# Fitting a nanobody to the ribosomal silencing factor RsfS

The surface this nanobody covers on its target, the ribosomal silencing factor RsfS, spans a sheet of strands, the neighboring loops and a helical stretch. It presents a mix of nonpolar, polar and charged side chains.

Target sequence: MESKELLEKIVQIADGKKAENLIALDIRDLSIISDYFLIASADTGRQVQAIAEEIIDQLHKKGISVSHVEGLGEDDWVLLDYGDVVVHLFTTEKRDYYKLEHLWSEAKTVDLSDWITAEF

Starting nanobody: QVQLVESGGGLVQPGGSLRLSCAASGFTFSSAFMTWVRQAPGKGPEWIAVIDTGGSTARTDSTKGRFTISRDNAKNTLYLQMTSLKPEDTALYYCAKARGRWSYGRFDYRGPGTQVTVSS

A model of the two together, with the target as the first chain:
């Protein structure tokens, strides 16, 4: 599976589970190790955990296993490493604390508008 | 016995340069993602720059490209080259070993830090 196709699936799952402020960064020009970061938030650690579990479960049903997980069950920041795509899920407070997208500000953003559902 | 020891800080005039060093021991340095973090008085920590195991780097946009992270795996040493220093760069600077890949805010160990003071 191509890394952008994997990113699309993860974005759709996270959006469906009500992840907020989704930003995807194209890091292919900055790193040889991974292709994309997905950064998203939720109001509570429980919601963060639920989004993470949904991503893991849905991708597992498609035969896609997570390579490494940090923060599941215990933390307000969950990291899901799928190799070419790395998912960072934060509570809003921890997202503001770490400012991860500022660290990677030289990366291009991926246009997600066709992959997420608009909610007004 | 993981140890990280920073050096190279000091008092410097605005516009000056410094090179910070972080000597590492007690772990396989070449297999670790490493980061520089700074903390100014009364502020939270700020992740300045990160370097992966392949030598690829990212850096915060807050420093406007003035700081460069690098590593020398043969010497087990992490570096931060700082140029065009400004009074707002005054902070305690410390290096940290990330717990896993891409998990820069979760470090197993950090050093005690080296003070950088930018003042005329």
């Amino acid at each position: 599976m191509e890394s952008k196709e994997l990113l699309e699936k993860i974005v759709q799952i996270a959006d469906g589970k009500k992840a907020e402020n989704l930003i995807a960064l194209d890091i292919r020009d900055l790193s040889i190790i991974s292709d994309y970061f997905l950064i998203a938030s939720a109001d509570t650690g429980r919601q963060v955990q639920a989004i993470a579990e949904e991503i893991i479960d849905q991708l597992h049903k498609k035969g896609i296993s997570v390579s490494h997980v940090e923060g599941l069950g215990e933390d307000d920041w969950v990291l899901l490493d799928y190799g070419d795509v790395v998912v960072h899920l934060f509570t809003t407070e921890k997202r503001d604390y770490y400012k991860l997208e500022h660290l990677w500000s030289e990366a291009k953003t991926v246009d997600l508008s066709d992959w997420i559902t608009a909610e007004f | 016995q993981v140890q990280l020891v920073e050096s190279g800080g000091g008092l410097v005039q605005p516009g000056g340069s410094l090179r910070l060093s972080c000597a590492a021991s007690g772990f396989t340095f070449s297999s670790a993602f490493m980061t520089w973090v700074r903390q100014a008085p009364g502020k939270g920590p700020e992740w300045i720059a990160v370097i992966d195991t392949g030598g690829s780097t990212a850096r915060t946009d807050s420093t406007k490209g003035r700081f460069t992270i690098s590593r020398d795996n043969a010497k087990n040493t992490l570096y931060l080259q700082m140029t065009s220093l400004k009074p707002e760069d005054t902070a305690l600077y410390y290096c940290a070993k990330a717990r896993g890949r891409w998990s820069y805010g979760r470090f197993d160990y950090r050093g005690p830090g080296t003070q950088v003071t930018v003042s005329s």

Every complex described here is modeled, and every binding outcome is a prediction rather than a measurement. Numbering runs sequentially along each chain, not by an antibody scheme.

At the start, the binder's CDR3 loop reaches across the target's strands. CDR1 and CDR2 meet the target loop around Ile33, while CDR2 and the framework meet the target from Tyr97 to Glu106. Each mutant is compared with the parent sequence, meaning the best design so far.

## R101G

Q: Does R101G, in CDR3, make the binder–target association less stable?

A: Yes, the predicted association is far less stable. Binder Arg101 forms a salt bridge with target Asp81, rests on Ile33, and hydrogen-bonds to Ser34 and the Gly83 backbone. Glycine has no side chain to do this work, which may be why the mutant cannot be placed reliably on the target.

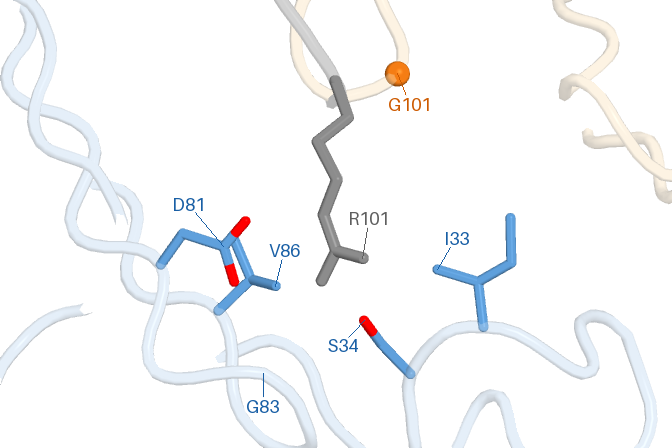
R101G laid onto the parent's pose, with the old side chain gray, the new residue orange, and target Ile33, Ser34, Asp81 and Gly83 blue. Each close-up shows one of several predicted models, with close polar atoms joined by dashes; the text follows the consensus of the predictions, so the two can differ.

## R99K

Q: Is R99K, also in CDR3, likely to strengthen binding?

A: No, it probably weakens it greatly. Binder Arg99 only grazes target Glu70, and lysine keeps the positive charge, yet no convincing complex emerges. The contacts do not explain this loss.

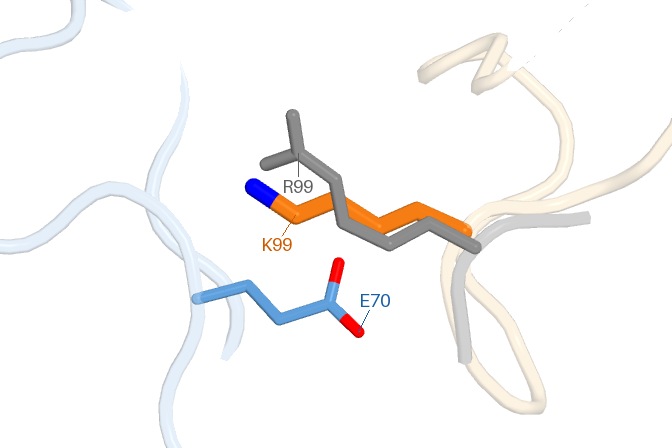
R99K beside target Glu70.

## Y104R

Q: Is Y104R in CDR3 harmful or helpful?

A: Very harmful, by prediction. Binder Tyr104 lightly brushes target Trp77, Leu103 and Trp104, and with arginine the binding mode becomes uncertain. A charge may be unwelcome in such nonpolar surroundings.

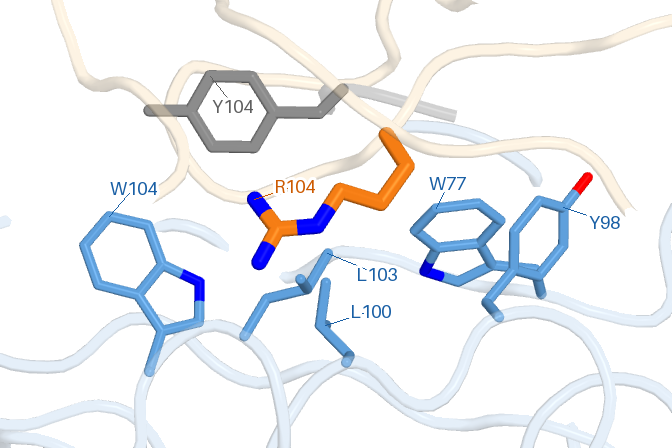
Y104R among target Trp77, Leu103 and Trp104.

## G54A

Q: Does G54A, in CDR2, make the association less stable?

A: No, the modeled association becomes more stable. Binder Gly54 hardly reaches target Ile33, whereas alanine settles against both Ile32 and Ile33. Its methyl group plausibly covers exposed hydrophobic surface on that loop. G54A joins the parent sequence.

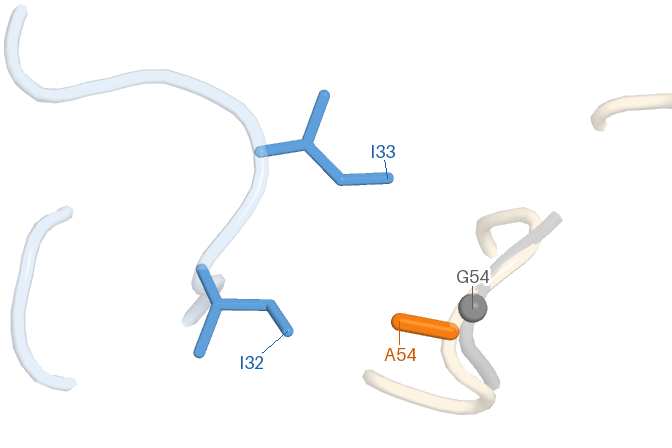
G54A beside target Ile32 and Ile33.

## W102T

Q: Is W102T in CDR3 likely to strengthen binding?

A: No, predicted binding falls sharply. Binder Trp102 nestles among target Ile27, Ser31, Ile33, Ser34, Phe37, Val86 and Trp104, and hydrogen-bonds to Ser34. Threonine is presumably too small to fill this site, and the mutant finds no dependable orientation.

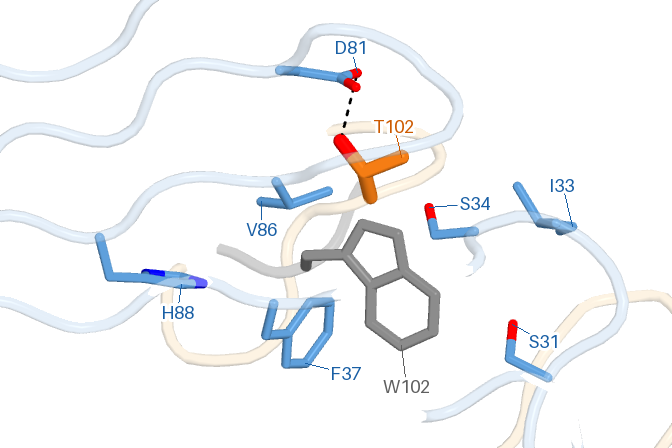
W102T with target Ile33, Ser34, Phe37 and Val86.

## Y104F

Q: Is Y104F harmful or helpful?

A: Neither, the prediction suggests, so the parent keeps tyrosine. Either ring lies against target Trp104. Set beside the arginine result, this implies that an aromatic ring matters more here than the hydroxyl.

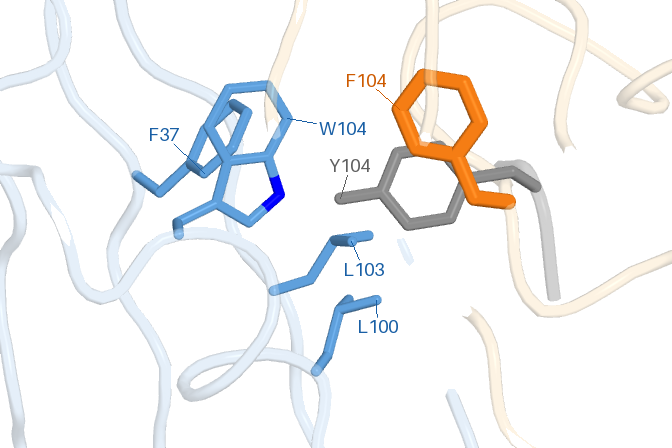
Y104F near target Leu100, Leu103 and Trp104.

## R59Y+R99E

Q: Does R59Y+R99E, spanning CDR2 and CDR3, destabilize the association?

A: Yes, it is computed to be less stable. Binder position 59 makes only glancing contact before and after, but nearby Asp61 loses its hydrogen bonds to target His102 and gains one to Ser105. Binder Glu99 sits against target Glu70, as arginine does in the parent. Like charges may repel there, though neither mutation is tested alone.

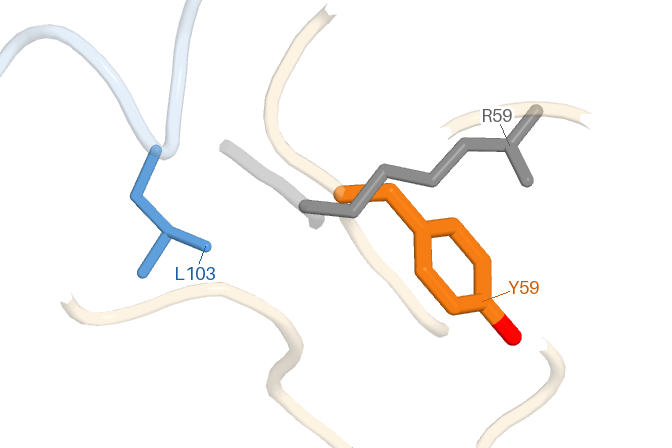
R59Y beside target Leu103.

## G100Y+G105F

Q: Is G100Y+G105F, within CDR3, likely to strengthen binding?

A: Yes, stronger binding is expected. Both glycines scarcely meet the target. Now binder Tyr100 leans on target His68 and Asp81, hydrogen-bonding to the latter, while binder Phe105 fits among target Trp77, Phe90, Tyr98 and Leu100, natural partners for a nonpolar ring.

Elsewhere, binder Arg59 gains a backbone hydrogen bond with target Leu103 and a salt bridge with Glu106, while binder Arg99 and Arg101 shed some contacts. This mutant alone cannot divide the credit, and both mutations are carried forward.

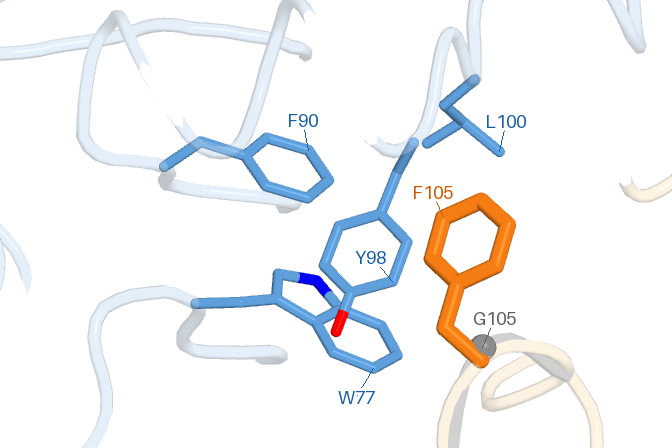
G105F among target Trp77, Phe90, Tyr98 and Leu100.

## F107L

Q: Is F107L, late in CDR3, harmful or helpful?

A: Helpful, according to the prediction. Neither side chain touches the target steadily, so the effect is probably indirect, perhaps through the loop's shape. Binder Arg101 regains its hydrogen bond to the target's Gly83 backbone, and binder Tyr104 now rests on target Leu100 and Leu103. F107L enters the parent sequence.

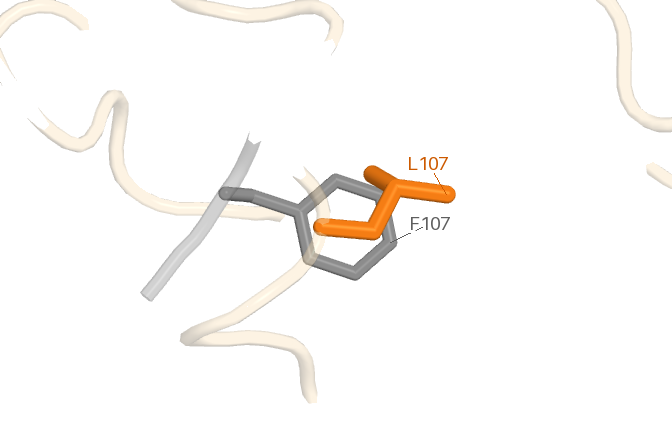
F107L, with no target residue near enough to draw.

## Y100Q

Q: Does Y100Q make the association less stable?

A: No, predicted stability is about the same, and the parent stays. Glutamine lies against target His68 just as tyrosine does, so this CDR3 position seems not to need a ring. Binder Arg59 loses its salt bridge with target Glu106 at no evident net cost.

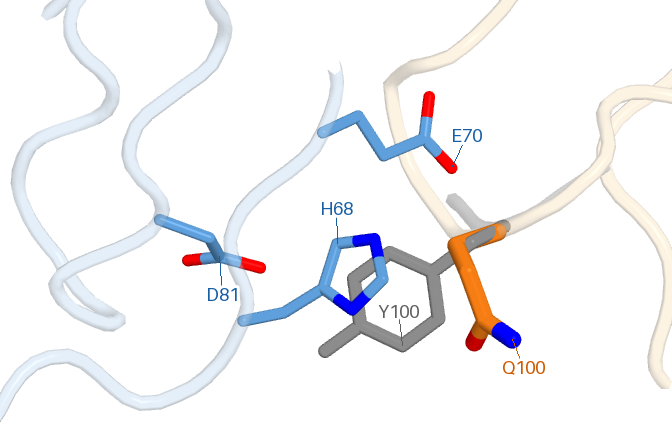
Y100Q near target His68, Glu70 and Asp81.

## S56F

Q: Is S56F in CDR2 likely to strengthen binding?

A: No, much weaker binding is predicted. Binder Ser56 hydrogen-bonds to the backbone of target Leu30, and phenylalanine trades that bond for packing against Leu30, Ser31 and Ile32. The CDR3 contacts gained with F107L also disappear, suggesting that the bulky ring shifts the binder's fit.

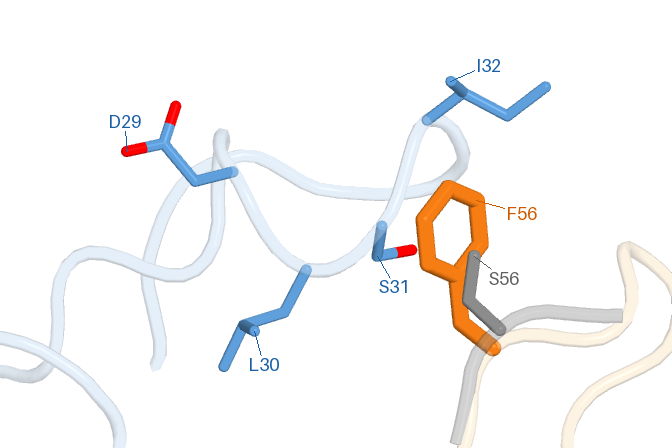
S56F beside target Leu30, Ser31 and Ile32.

## Y104F+F105I

Q: Is Y104F+F105I harmful or helpful?

A: Harmful, in the model. Binder Phe104 still meets target Leu100 and Leu103, but packs against target Trp104 where tyrosine makes a hydrogen bond. Binder Ile105 keeps the same partners as phenylalanine. The missing hydroxyl, a poorer fit among the target's rings, or both could be responsible; the earlier neutral Y104F comes from a parent without that hydrogen bond.

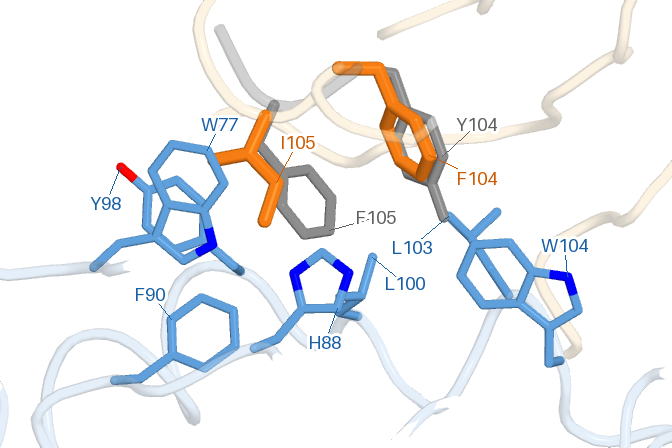
Y104F+F105I with target Trp77, Phe90, Tyr98, Leu100, Leu103 and Trp104.

## S56W+Y100S

Q: Does S56W+Y100S make the association less stable?

A: Yes, modeled stability drops. Binder Trp56 covers target Leu30, Ser31 and Ile32 but gives up serine's bond to the backbone. Binder Ser100 hydrogen-bonds to target His68 and Glu70, while binder Asp61 lets go of target His102. Given S56F, bulk at position 56 is a reasonable suspect, though this pair cannot prove it.

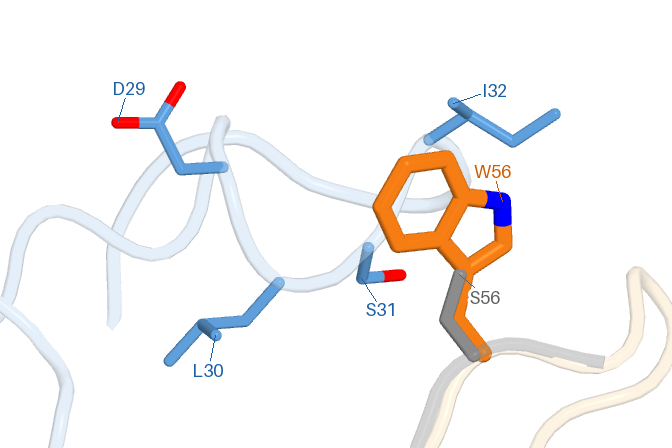
S56W beside target Leu30, Ser31 and Ile32.

## Y100S+F105P

Q: Is Y100S+F105P likely to strengthen binding?

A: No, it is expected to weaken it. Binder Ser100 again bonds to target His68 and Glu70. Binder Pro105 retains target Trp77 and Tyr98 but misses Phe90 and Leu100. Lost packing or proline's constrained backbone may outweigh any benefit from the new polar contacts.

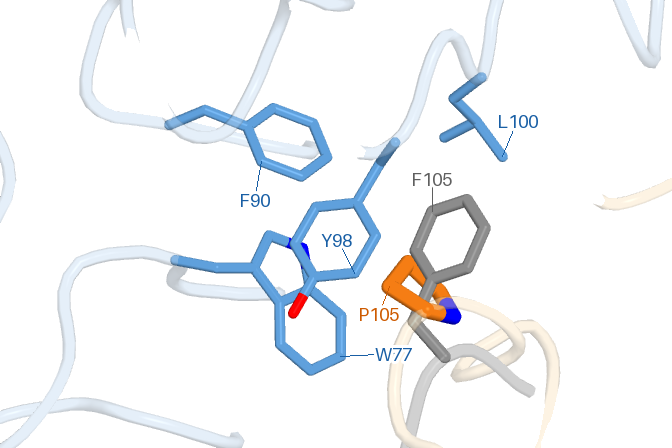
F105P with target Trp77, Phe90, Tyr98 and Leu100.

## F105S

Q: Is F105S harmful or helpful?

A: Severely harmful, the prediction says. Serine likewise reaches only target Trp77 and Tyr98, and neighboring binder Tyr104 loses its hold on target Leu100, Leu103 and Trp104. This mutant isolates position 105, whose ring appears both to fill a hydrophobic patch and to support its neighbor.

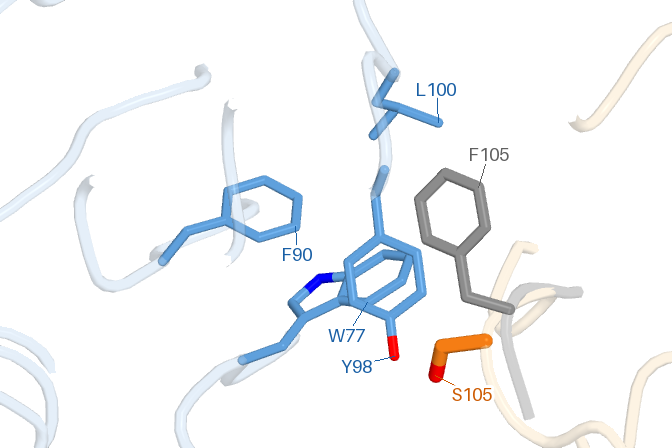
F105S with target Trp77, Phe90, Tyr98 and Leu100.

## V50I

Q: Does V50I, in CDR2, make the association less stable?

A: Yes, computed stability falls steeply. Both side chains sit on target Leu103 and Trp104, and binder Trp102 even adds a contact with target Ser31. Crowding by the extra carbon is conceivable, but the contacts leave the result unexplained.

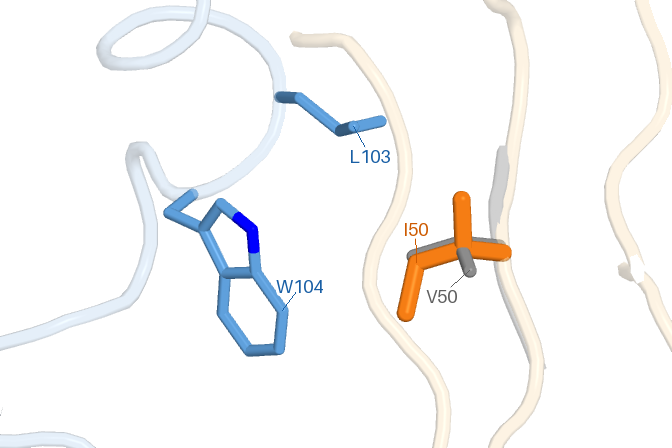
V50I against target Leu103 and Trp104.

## A58F

Q: Is A58F in CDR2 likely to strengthen binding?

A: No, predicted binding weakens. Binder Ala58 touches target Trp104, and phenylalanine extends to Leu30 and Ser31 as well. However, binder Val50 leaves target Trp104, and binder Arg59 loses its bonds to target Leu103 and Glu106. The ring seems to win contacts at its neighbors' expense.

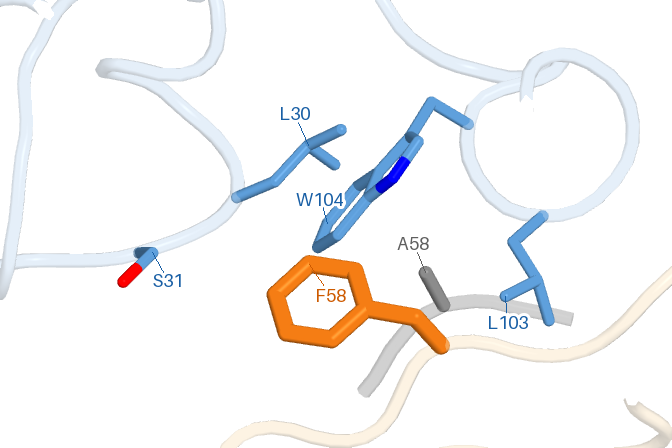
A58F among target Leu30, Ser31, Leu103 and Trp104.

## R99T+F105S

Q: Is R99T+F105S harmful or helpful?

A: Very harmful, as modeled. Binder Arg99 has a salt bridge with target Glu70 in this parent, and threonine replaces it with a hydrogen bond. Binder Ser105 holds only target Trp77, while binder Trp102 and Tyr104 lose some packing. F105S is already very damaging alone, so the share owed to R99T is unclear.

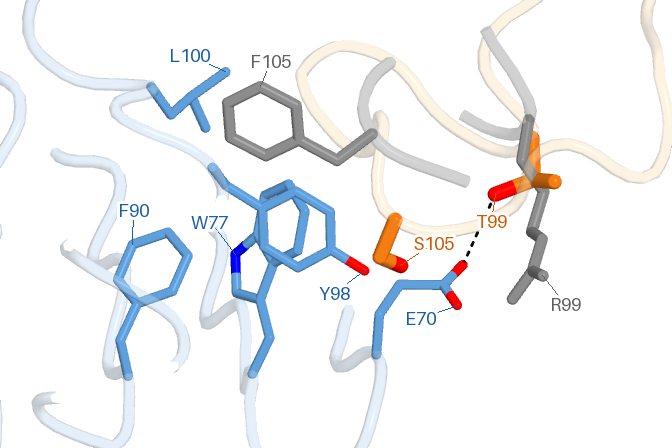
R99T+F105S with target Glu70, Trp77, Phe90, Tyr98 and Leu100.

## A58V

Q: Does A58V make the association less stable?

A: No, predicted stability is about the same, and the parent keeps alanine. Valine adds target Leu30 and Leu103 to the Trp104 contact. In exchange, binder Val50 parts from target Trp104, and binder Ser56 and Arg59 lose their hydrogen bonds to the target backbone. Gains and losses appear to cancel with this more modest increase in size.

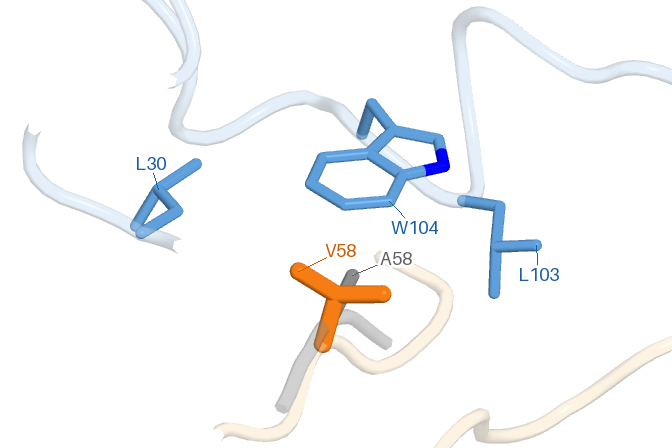
A58V among target Leu30, Leu103 and Trp104.

## G54A+G100Y+G105F+F107L

The best design combines the mutations carried forward. It is predicted to bind far better than the starting nanobody, and its interface is modeled with confidence.

Final sequence: QVQLVESGGGLVQPGGSLRLSCAASGFTFSSAFMTWVRQAPGKGPEWIAVIDTAGSTARTDSTKGRFTISRDNAKNTLYLQMTSLKPEDTALYYCAKARYRWSYFRLDYRGPGTQVTVSS

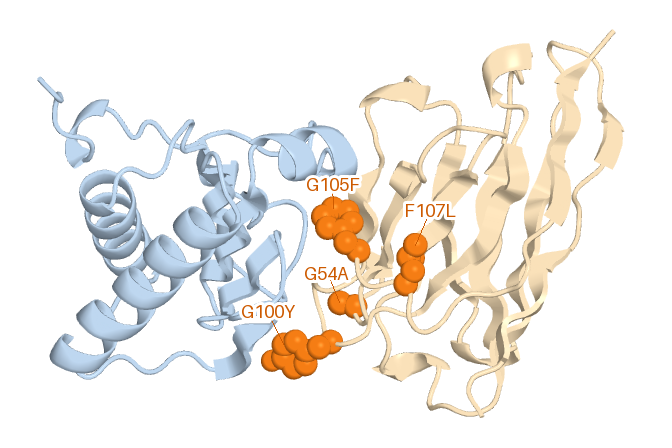
The whole final complex, with the target pale blue, the binder pale orange, and side chains that differ from the start as orange spheres.

## What RsfS asks of a binder

The predictions favor an aromatic core in CDR3. Binder Trp102 fills the site around target Phe37 and Val86, binder Tyr104 lies on target Leu100 and Leu103, and binder Phe105 covers the patch around target Trp77, Phe90 and Tyr98. Small residues at binder positions 102 and 105, or arginine at 104, fare poorly.

Around that core, they favor arginines facing acids: binder Arg101 with target Asp81, and binder Arg99 with target Glu70, where even lysine is a poor substitute. Binder Arg106 also pairs with target Glu70 and Asp75, although no mutant tests it. Binder position 100 accepts tyrosine or glutamine, and leucine is preferred to phenylalanine at 107 despite making no steady contact.

In CDR2, the predictions favor small side chains: valine at 50, alanine at 54, serine at 56, and alanine or valine at 58. They argue against isoleucine at 50 and against large rings at 56 or 58, where added packing comes with lost hydrogen bonds and disturbed contacts elsewhere.